Substitutions in a nanobody against a bacterial major tropism determinant domain protein

The target is a bacterial major tropism determinant N-terminal domain-containing protein, with the sequence: MSEIKIRRRSRDLPITLSTATASATTIRMEDFAGGVVELGTMSTNATSLQMWGASTDTGPYRRVYKTDGSVADITLAPSTTDGRIYALPDEVFALQFLRVVSATTNSTGTVGIVTLKS

The starting binder is a nanobody, numbered sequentially like the target and not by an antibody scheme: QVQLVESGGGSVQAGGSLRLSCAASGTLSGILQYGWFRQAPGKEREGVAALSFVDGKTYYADSVKGRFTVSLDNAKNTVYLQMNSLKPEDTALYYCAAVQRLRSPESGSRLQYYWGQGTQVTVSA

A model of the two together, with the target as the first chain:
Amino acid sequence: MSEIKIRRRSRDLPITLSTATASATTIRMEDFAGGVVELGTMSTNATSLQMWGASTDTGPYRRVYKTDGSVADITLAPSTTDGRIYALPDEVFALQFLRVVSATTNSTGTVGIVTLKS
Amino acid sequence: QVQLVESGGGSVQAGGSLRLSCAASGTLSGILQYGWFRQAPGKEREGVAALSFVDGKTYYADSVKGRFTVSLDNAKNTVYLQMNSLKPEDTALYYCAAVQRLRSPESGSRLQYYWGQGTQVTVSA
């Protein structure tokens, strides 16, 4: 009798935060049910990350909202000395494609790693 | 496993120029970004300029855009910050920083952060 093994798939990719959706890294969400983003050190005036979703890799991209009508943003707690890990909002895992965009220009150029798990 | 050593700081009159250097050594594979930060007395550390290997672009704080230029000499593993048209408000301790991606098949990727000791820039009126 063969043993059934269940394996969790993982994908990680580097990103650089930008305020422009058109230049943001496209993240393929297919086959993943959860994830985080780790951001490097950044200025303390960074406020949030916006989630933008699309059905094709080129868009159009639209801002992701929760069922209560508020945006599905990540609120940042930035650090100038250490990196931080943030959970991706549940709402993004129904998307085919995601772009993560900084709400403020002072977060532009911050690098991070998005990690997705099935 | 990455060491960063800054040099090139000093005193200069307003309108002058300085070039900071940051020599990187150690295990440099996986570096995603080099950056320059600064901290004036009584203020929080702020990002000044960055060179990203993720998208191949340079980034600048609004307060320095057009005056400062970040660059890399790959042969020397040395990051430069050319600072022109200096103002008294540019007076600060300037830090070189690096962000490195460390990959593990078992645990995925992590970010490791490195800081230099800093080099002082003083701009007199």

Nothing here comes from an assay, and every structure and effect on binding is a model's prediction.

1. V54I lengthens a binder side chain in CDR2 that rests on target P14, I15 and T16. Is this variant expected to keep, gain or lose binding? It is likely to gain, and it becomes the parent, the design that the next substitutions build on. I54 keeps P14 and I15 but trades T16 for target V111, which binder L32 and L111 now also touch. The extra carbon probably helps cover this nonpolar patch.

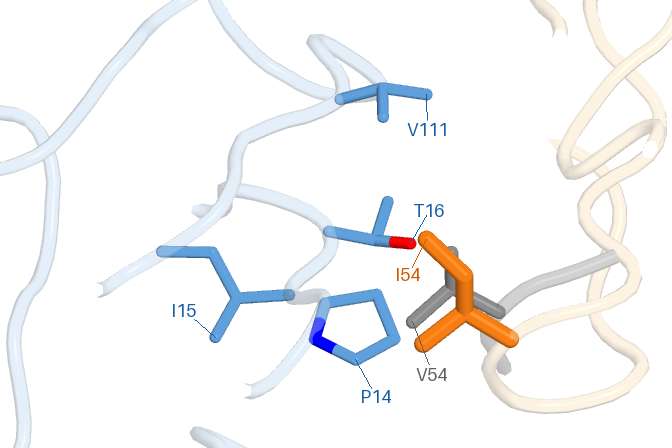
V54I beside target P14, I15, T16 and V111, with the old side chain gray, the new one orange and target residues blue. Throughout, dashed lines are the polar contacts of just the one model drawn; the description keeps to bonds found in a majority of the models.

2. Binder L32 in CDR1 touches target P14 and V111, and binder S52 hydrogen-bonds to target T16. Binder L111 in CDR3 lies against target E38, V111 and I113, with a backbone hydrogen bond to E38. Does L32H/S52F/L111P make a weaker binder? Yes, far weaker by prediction, and the parent stays. The model finds no reliable placement for it. Proline may disrupt the backbone bond, phenylalanine cannot bond to T16, and histidine brings polarity to a nonpolar patch, so any of them could be responsible.

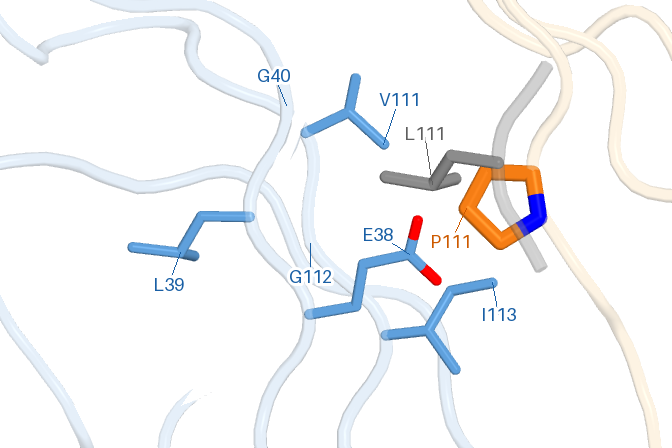
L111P laid onto the parent's pose, near target E38, L39, G40, V111, G112 and I113.

3. Binder Y59 covers target T16, T108 and G109, while binder R110 only grazes target E38 and I113. Binder Y113 rests on target G40 and T41 and bonds to the T41 backbone. Would dropping Y59T/R110K/Y113H mean missing a better binder? No, predicted binding declines, so it can go. T59 no longer reaches T16, H113 keeps T41 but loses G40, and K110 remains peripheral. The smaller replacements for the tyrosines may cover too little surface, though neither is tested alone.

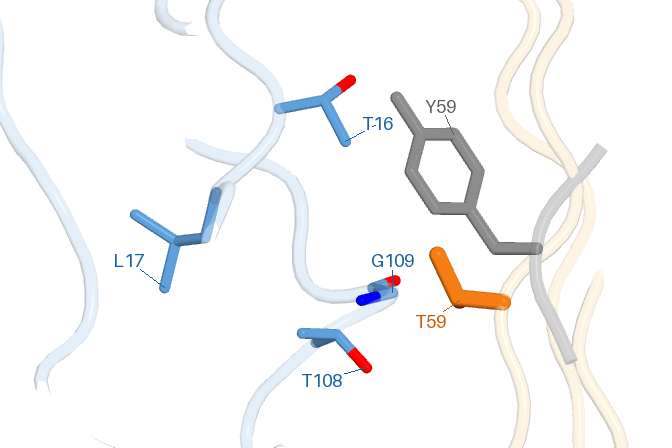
Y59T with target T16, L17, T108 and G109.

4. In CDR3, binder R101 forms a salt bridge with target D12, and binder S109 hydrogen-bonds to D12 and touches target I113. Is R101Y/S109E likely to strengthen binding? No, it probably weakens it greatly, and the parent is retained. Y101 lies against I113 without replacing the salt bridge, and E109 makes no lasting contact. Removing a positive charge and adding a negative one plausibly leaves the acidic D12 without suitable partners.

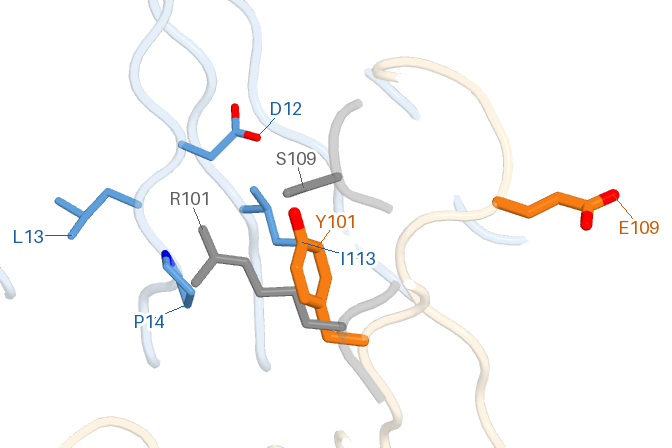
R101Y/S109E with target D12, L13, P14 and I113.

5. Binder S52 bonds to target T16, binder G56 has no stable contact, and binder Y113 sits on target G40 and T41. Would S52N/G56D/Y113T be a step backward? No, the prediction is more like standing still, and the parent is unchanged. N52 keeps the T16 bond, D56 stays out of the interface, and T113 hydrogen-bonds to T41. Position 113 can apparently do without a ring here, although gains and losses could be cancelling.

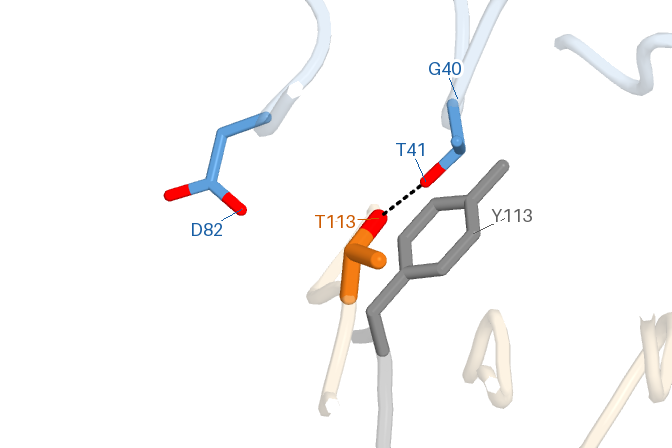
Y113T with target G40, T41 and D82.

6. Binder S52 bonds to target T16, binder I54 covers target P14, I15 and V111, and binder R101 pairs with target D12. Say we engineered in S52L/I54F/R101K: gain, loss or no real change? A large predicted loss, with no dependable docking arrangement, so none is carried forward. Leucine cannot make the T16 bond, phenylalanine may crowd the patch, and lysine keeps the charge but has less reach than arginine. Their effects cannot be separated.

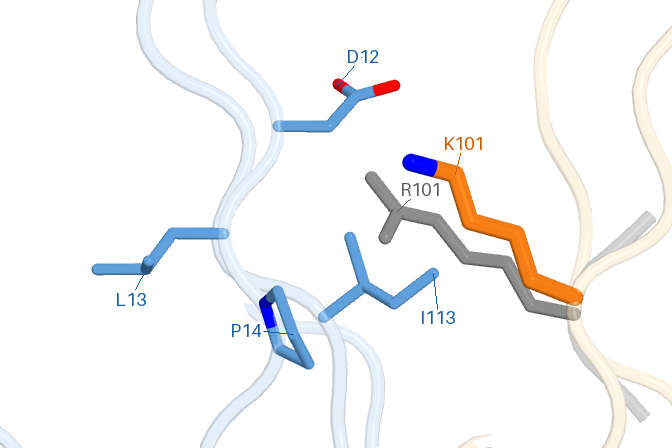
R101K with target D12, L13, P14 and I113.

7. I54V/S109D shortens the binder residue on target P14, I15 and V111 and replaces the binder serine that bonds to target D12. Should we expect it to keep, gain or lose binding? It is likely to lose, and the parent stands. V54 gives up V111, as do binder L32 and L111. D109 bonds to D12 through its backbone but places one negative charge beside another. Both repulsion and thinner packing may contribute.

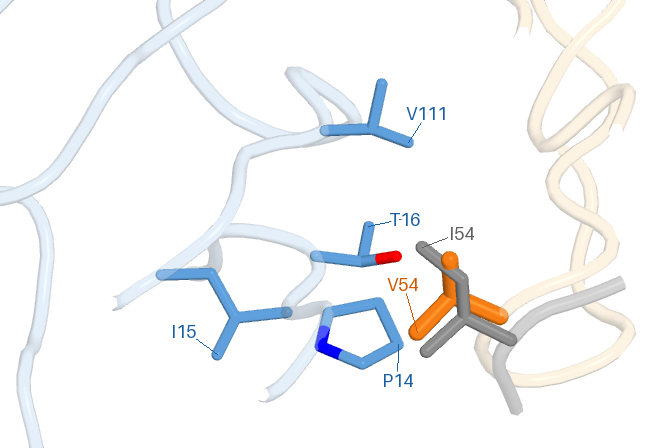
I54V with target P14, I15, T16 and V111.

8. S52N on its own replaces the binder serine that bonds to target T16. Does it make a weaker binder? Yes, weaker in the model, so it is set aside. N52 keeps T16 and adds a hydrogen bond to the backbone of target G109, while binder I54 loses target I15. The larger side chain may shift CDR2 unfavorably in this parent, and an added hydrogen bond does not guarantee a gain.

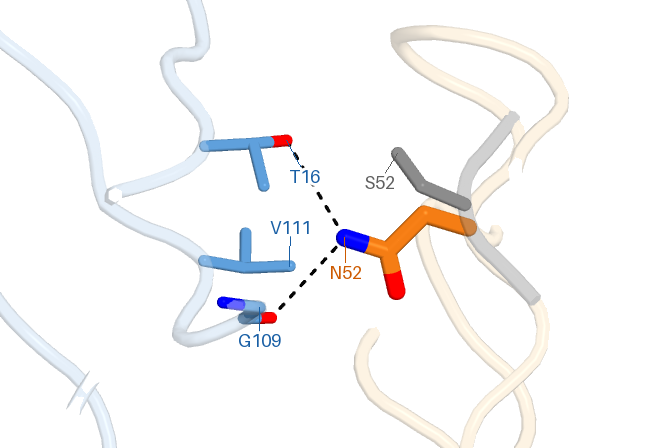
S52N with target T16, G109 and V111.

9. Binder S52 bonds to target T16, binder D55 just brushes that residue, and binder V99 in CDR3 rests on target V111. Would leaving out S52Y/D55L/V99M mean missing a better binder? No, leave it out, since predicted binding falls sharply and no convincing complex emerges. Every variant with a bulky residue at 52 has ended this way, which suggests limited room there, but each carries other substitutions too.

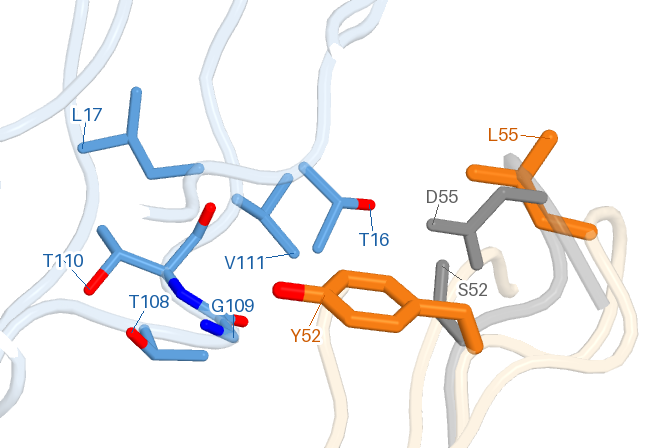
S52Y/D55L laid onto the parent's pose, near target T16, L17, T108, G109, T110 and V111.

10. V99M alone changes the binder valine that touches target V111. Is it likely to strengthen binding? No, it probably weakens it, and valine stays. M99 holds no steady contact, and new contacts from binder Y113 to target G40 and G83 do not compensate. The flexible methionine seems to settle against V111 less readily than a compact valine.

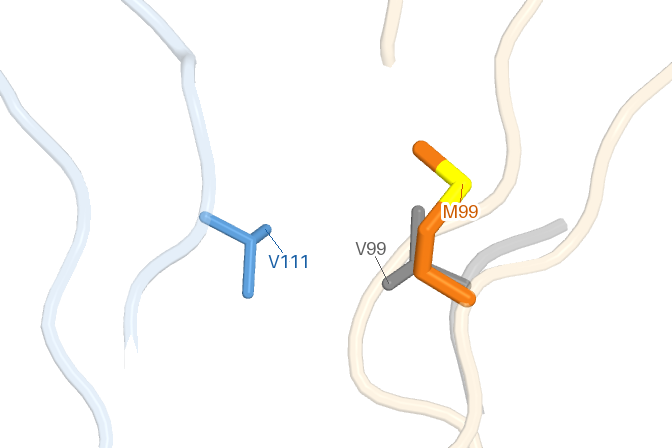
V99M with target V111.

11. V99E puts an acid in place of that same binder valine on target V111. Would it be a step backward? Yes, modelled binding worsens, and the parent remains. E99 keeps V111, touches target G40, and hydrogen-bonds to target T41 and the backbones of T41 and M42. Meanwhile, binder Y113 loses its T41 bond and binder E44 loses target T44 and T80. Burying a charge without a positive partner may cost more than the new bonds repay.

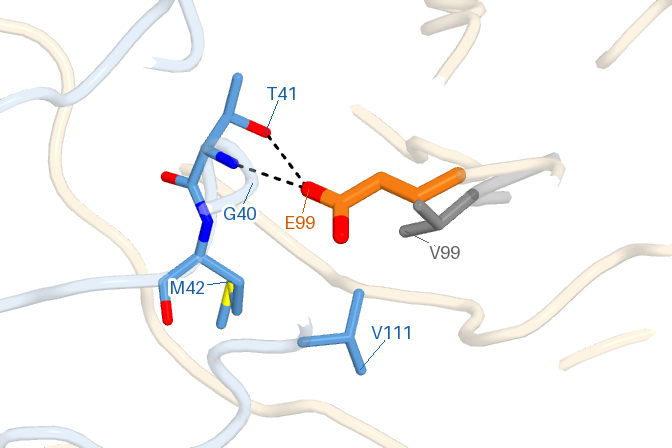
V99E with target G40, T41, M42 and V111.

12. Binder Q33 in CDR1 bonds to the backbone of target G109 and, like binder V99, touches target V111, while binder S52 bonds to target T16. Say we engineered in Q33R/S52N/V99E: gain, loss or no real change? A predicted gain, and this becomes the parent. R33 and E99 both hydrogen-bond to the side chain and backbone of target T41 while touching V111. N52 holds T16 and takes over the G109 backbone. S52N and V99E are each unfavorable alone, so the substitutions appear to cooperate, perhaps because R33 balances the charge of E99.

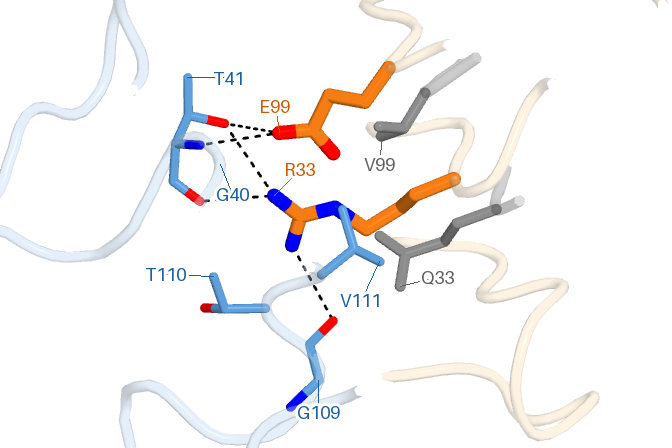
Q33R/V99E with target G40, T41, G109, T110 and V111.

13. R33Q restores glutamine in place of the binder arginine that bonds to target T41 and touches target V111. Is binding expected to hold, rise or fall? It is likely to fall steeply, so R33 is kept. Q33 touches target M42, G109 and V111 and regains the G109 backbone bond, but it loses T41, and binder N52 loses its own bond to G109. This single change shows that the parent's predicted binding depends on R33, consistent with E99 needing a positive neighbor.

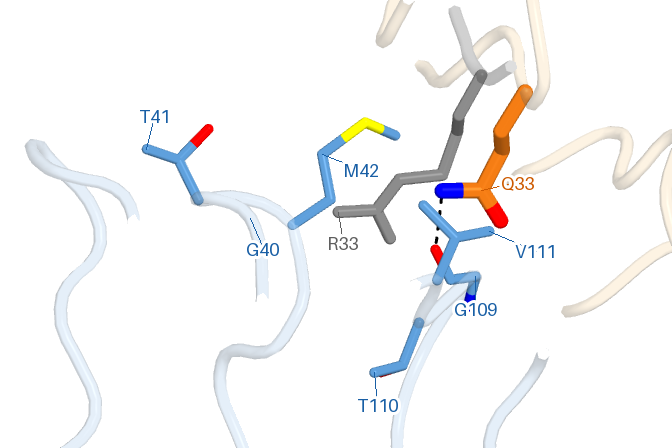
R33Q with target G40, T41, M42, G109, T110 and V111.

14. Binder E99 bonds to target T41 and touches target V111. Binder Y113 now bonds to target E38 and lies over target G40 and G83. Does E99L/Y113L make a weaker binder? Yes, much weaker by prediction, and the parent is kept. L99 retains only V111, and L113 scarcely reaches target T41 and T81. Neither leucine side chain can hydrogen-bond to these polar loops, and binder R33 may also miss its countercharge.

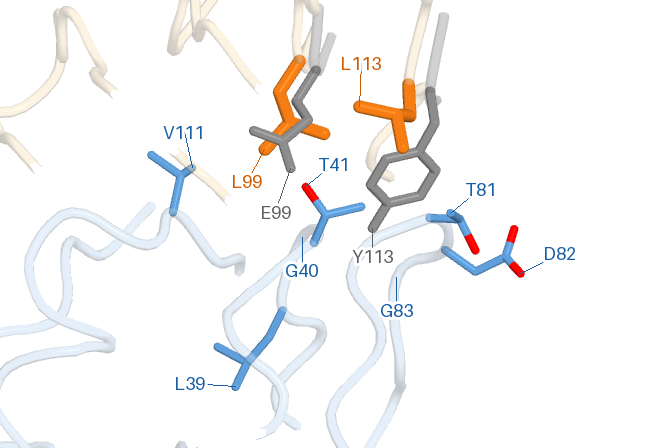
E99L/Y113L with target L39, G40, T41, T81, D82, G83 and V111.

15. Binder I54 covers target P14, I15 and V111, and binder Y113 contacts target E38, G40 and G83. Would dropping I54V/Y113N mean missing a better binder? Yes, it is predicted to bind better and becomes the parent. V54 now keeps all of isoleucine's partners and adds target T16, which binder D55 also touches. N113 exchanges tyrosine's contacts for a hydrogen bond to target D82. Valine seems sufficient in this setting and asparagine may suit the acidic loop, but neither can claim the gain alone.

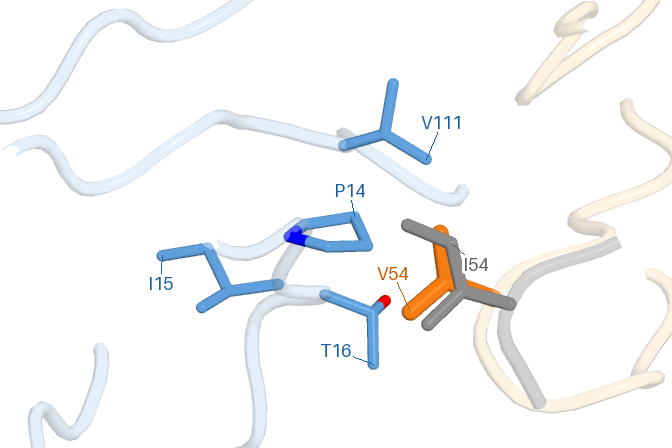
I54V with target P14, I15, T16 and V111.

16. Binder R33 bonds to target T41 and the T108 backbone and touches target G109 and V111. Binder N52 bonds to target T16 and G109, and binder Y59 rests on T108 and G109. Is R33D/N52S/Y59R likely to strengthen binding? No, it probably weakens it severely, with no trustworthy placement on the target, and the parent stays. D33 is likely too short for arginine's bonds and could repel binder E99, though the other substitutions may share the blame.

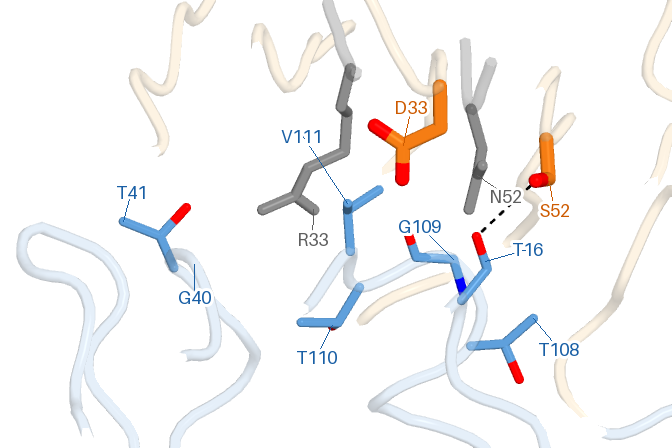
R33D/N52S with target T16, G40, T41, T108, G109, T110 and V111.

The best design overall is variant 15, which carries Q33R/S52N/V99E/Y113N relative to the start and has far better predicted binding, with a confidently modelled interface. Its sequence is: QVQLVESGGGSVQAGGSLRLSCAASGTLSGILRYGWFRQAPGKEREGVAALNFVDGKTYYADSVKGRFTVSLDNAKNTVYLQMNSLKPEDTALYYCAAEQRLRSPESGSRLQNYWGQGTQVTVSA

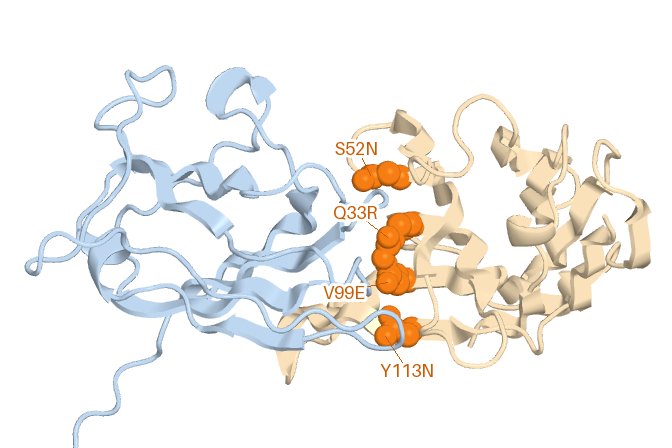
The whole final complex, with the target pale blue, the binder pale orange and side chains that differ from the start as orange spheres.

What does this target want from a binder? The predictions favor arginine at binder position 33 together with glutamate at 99, both bonding to target T41 and touching target V111. They favor aliphatic side chains on the target's strands, with binder L32 and a valine or isoleucine at 54 over target P14 and V111, and binder L111 against target E38 and I113. Target D12 is best served, among the variants tried, by a positive R101 and a small, neutral S109 on the binder.

Binder position 52 suits a small hydrogen-bonding residue facing target T16, with asparagine favored only in the company of R33 and E99. Binder position 113 can be short and polar, as in the asparagine that reaches target D82. Binder Y59 covers target T108 and G109, while framework residues F37, R45 and W115 complete the contact at target T41, T80 and T81.

The predictions argue against E99 without R33, and against methionine at 99. On the weaker evidence of combined substitutions, they also discourage bulky residues at binder positions 52 and 54, acids at 33 or 109, proline at 111, replacing R101, and leucines at 99 and 113.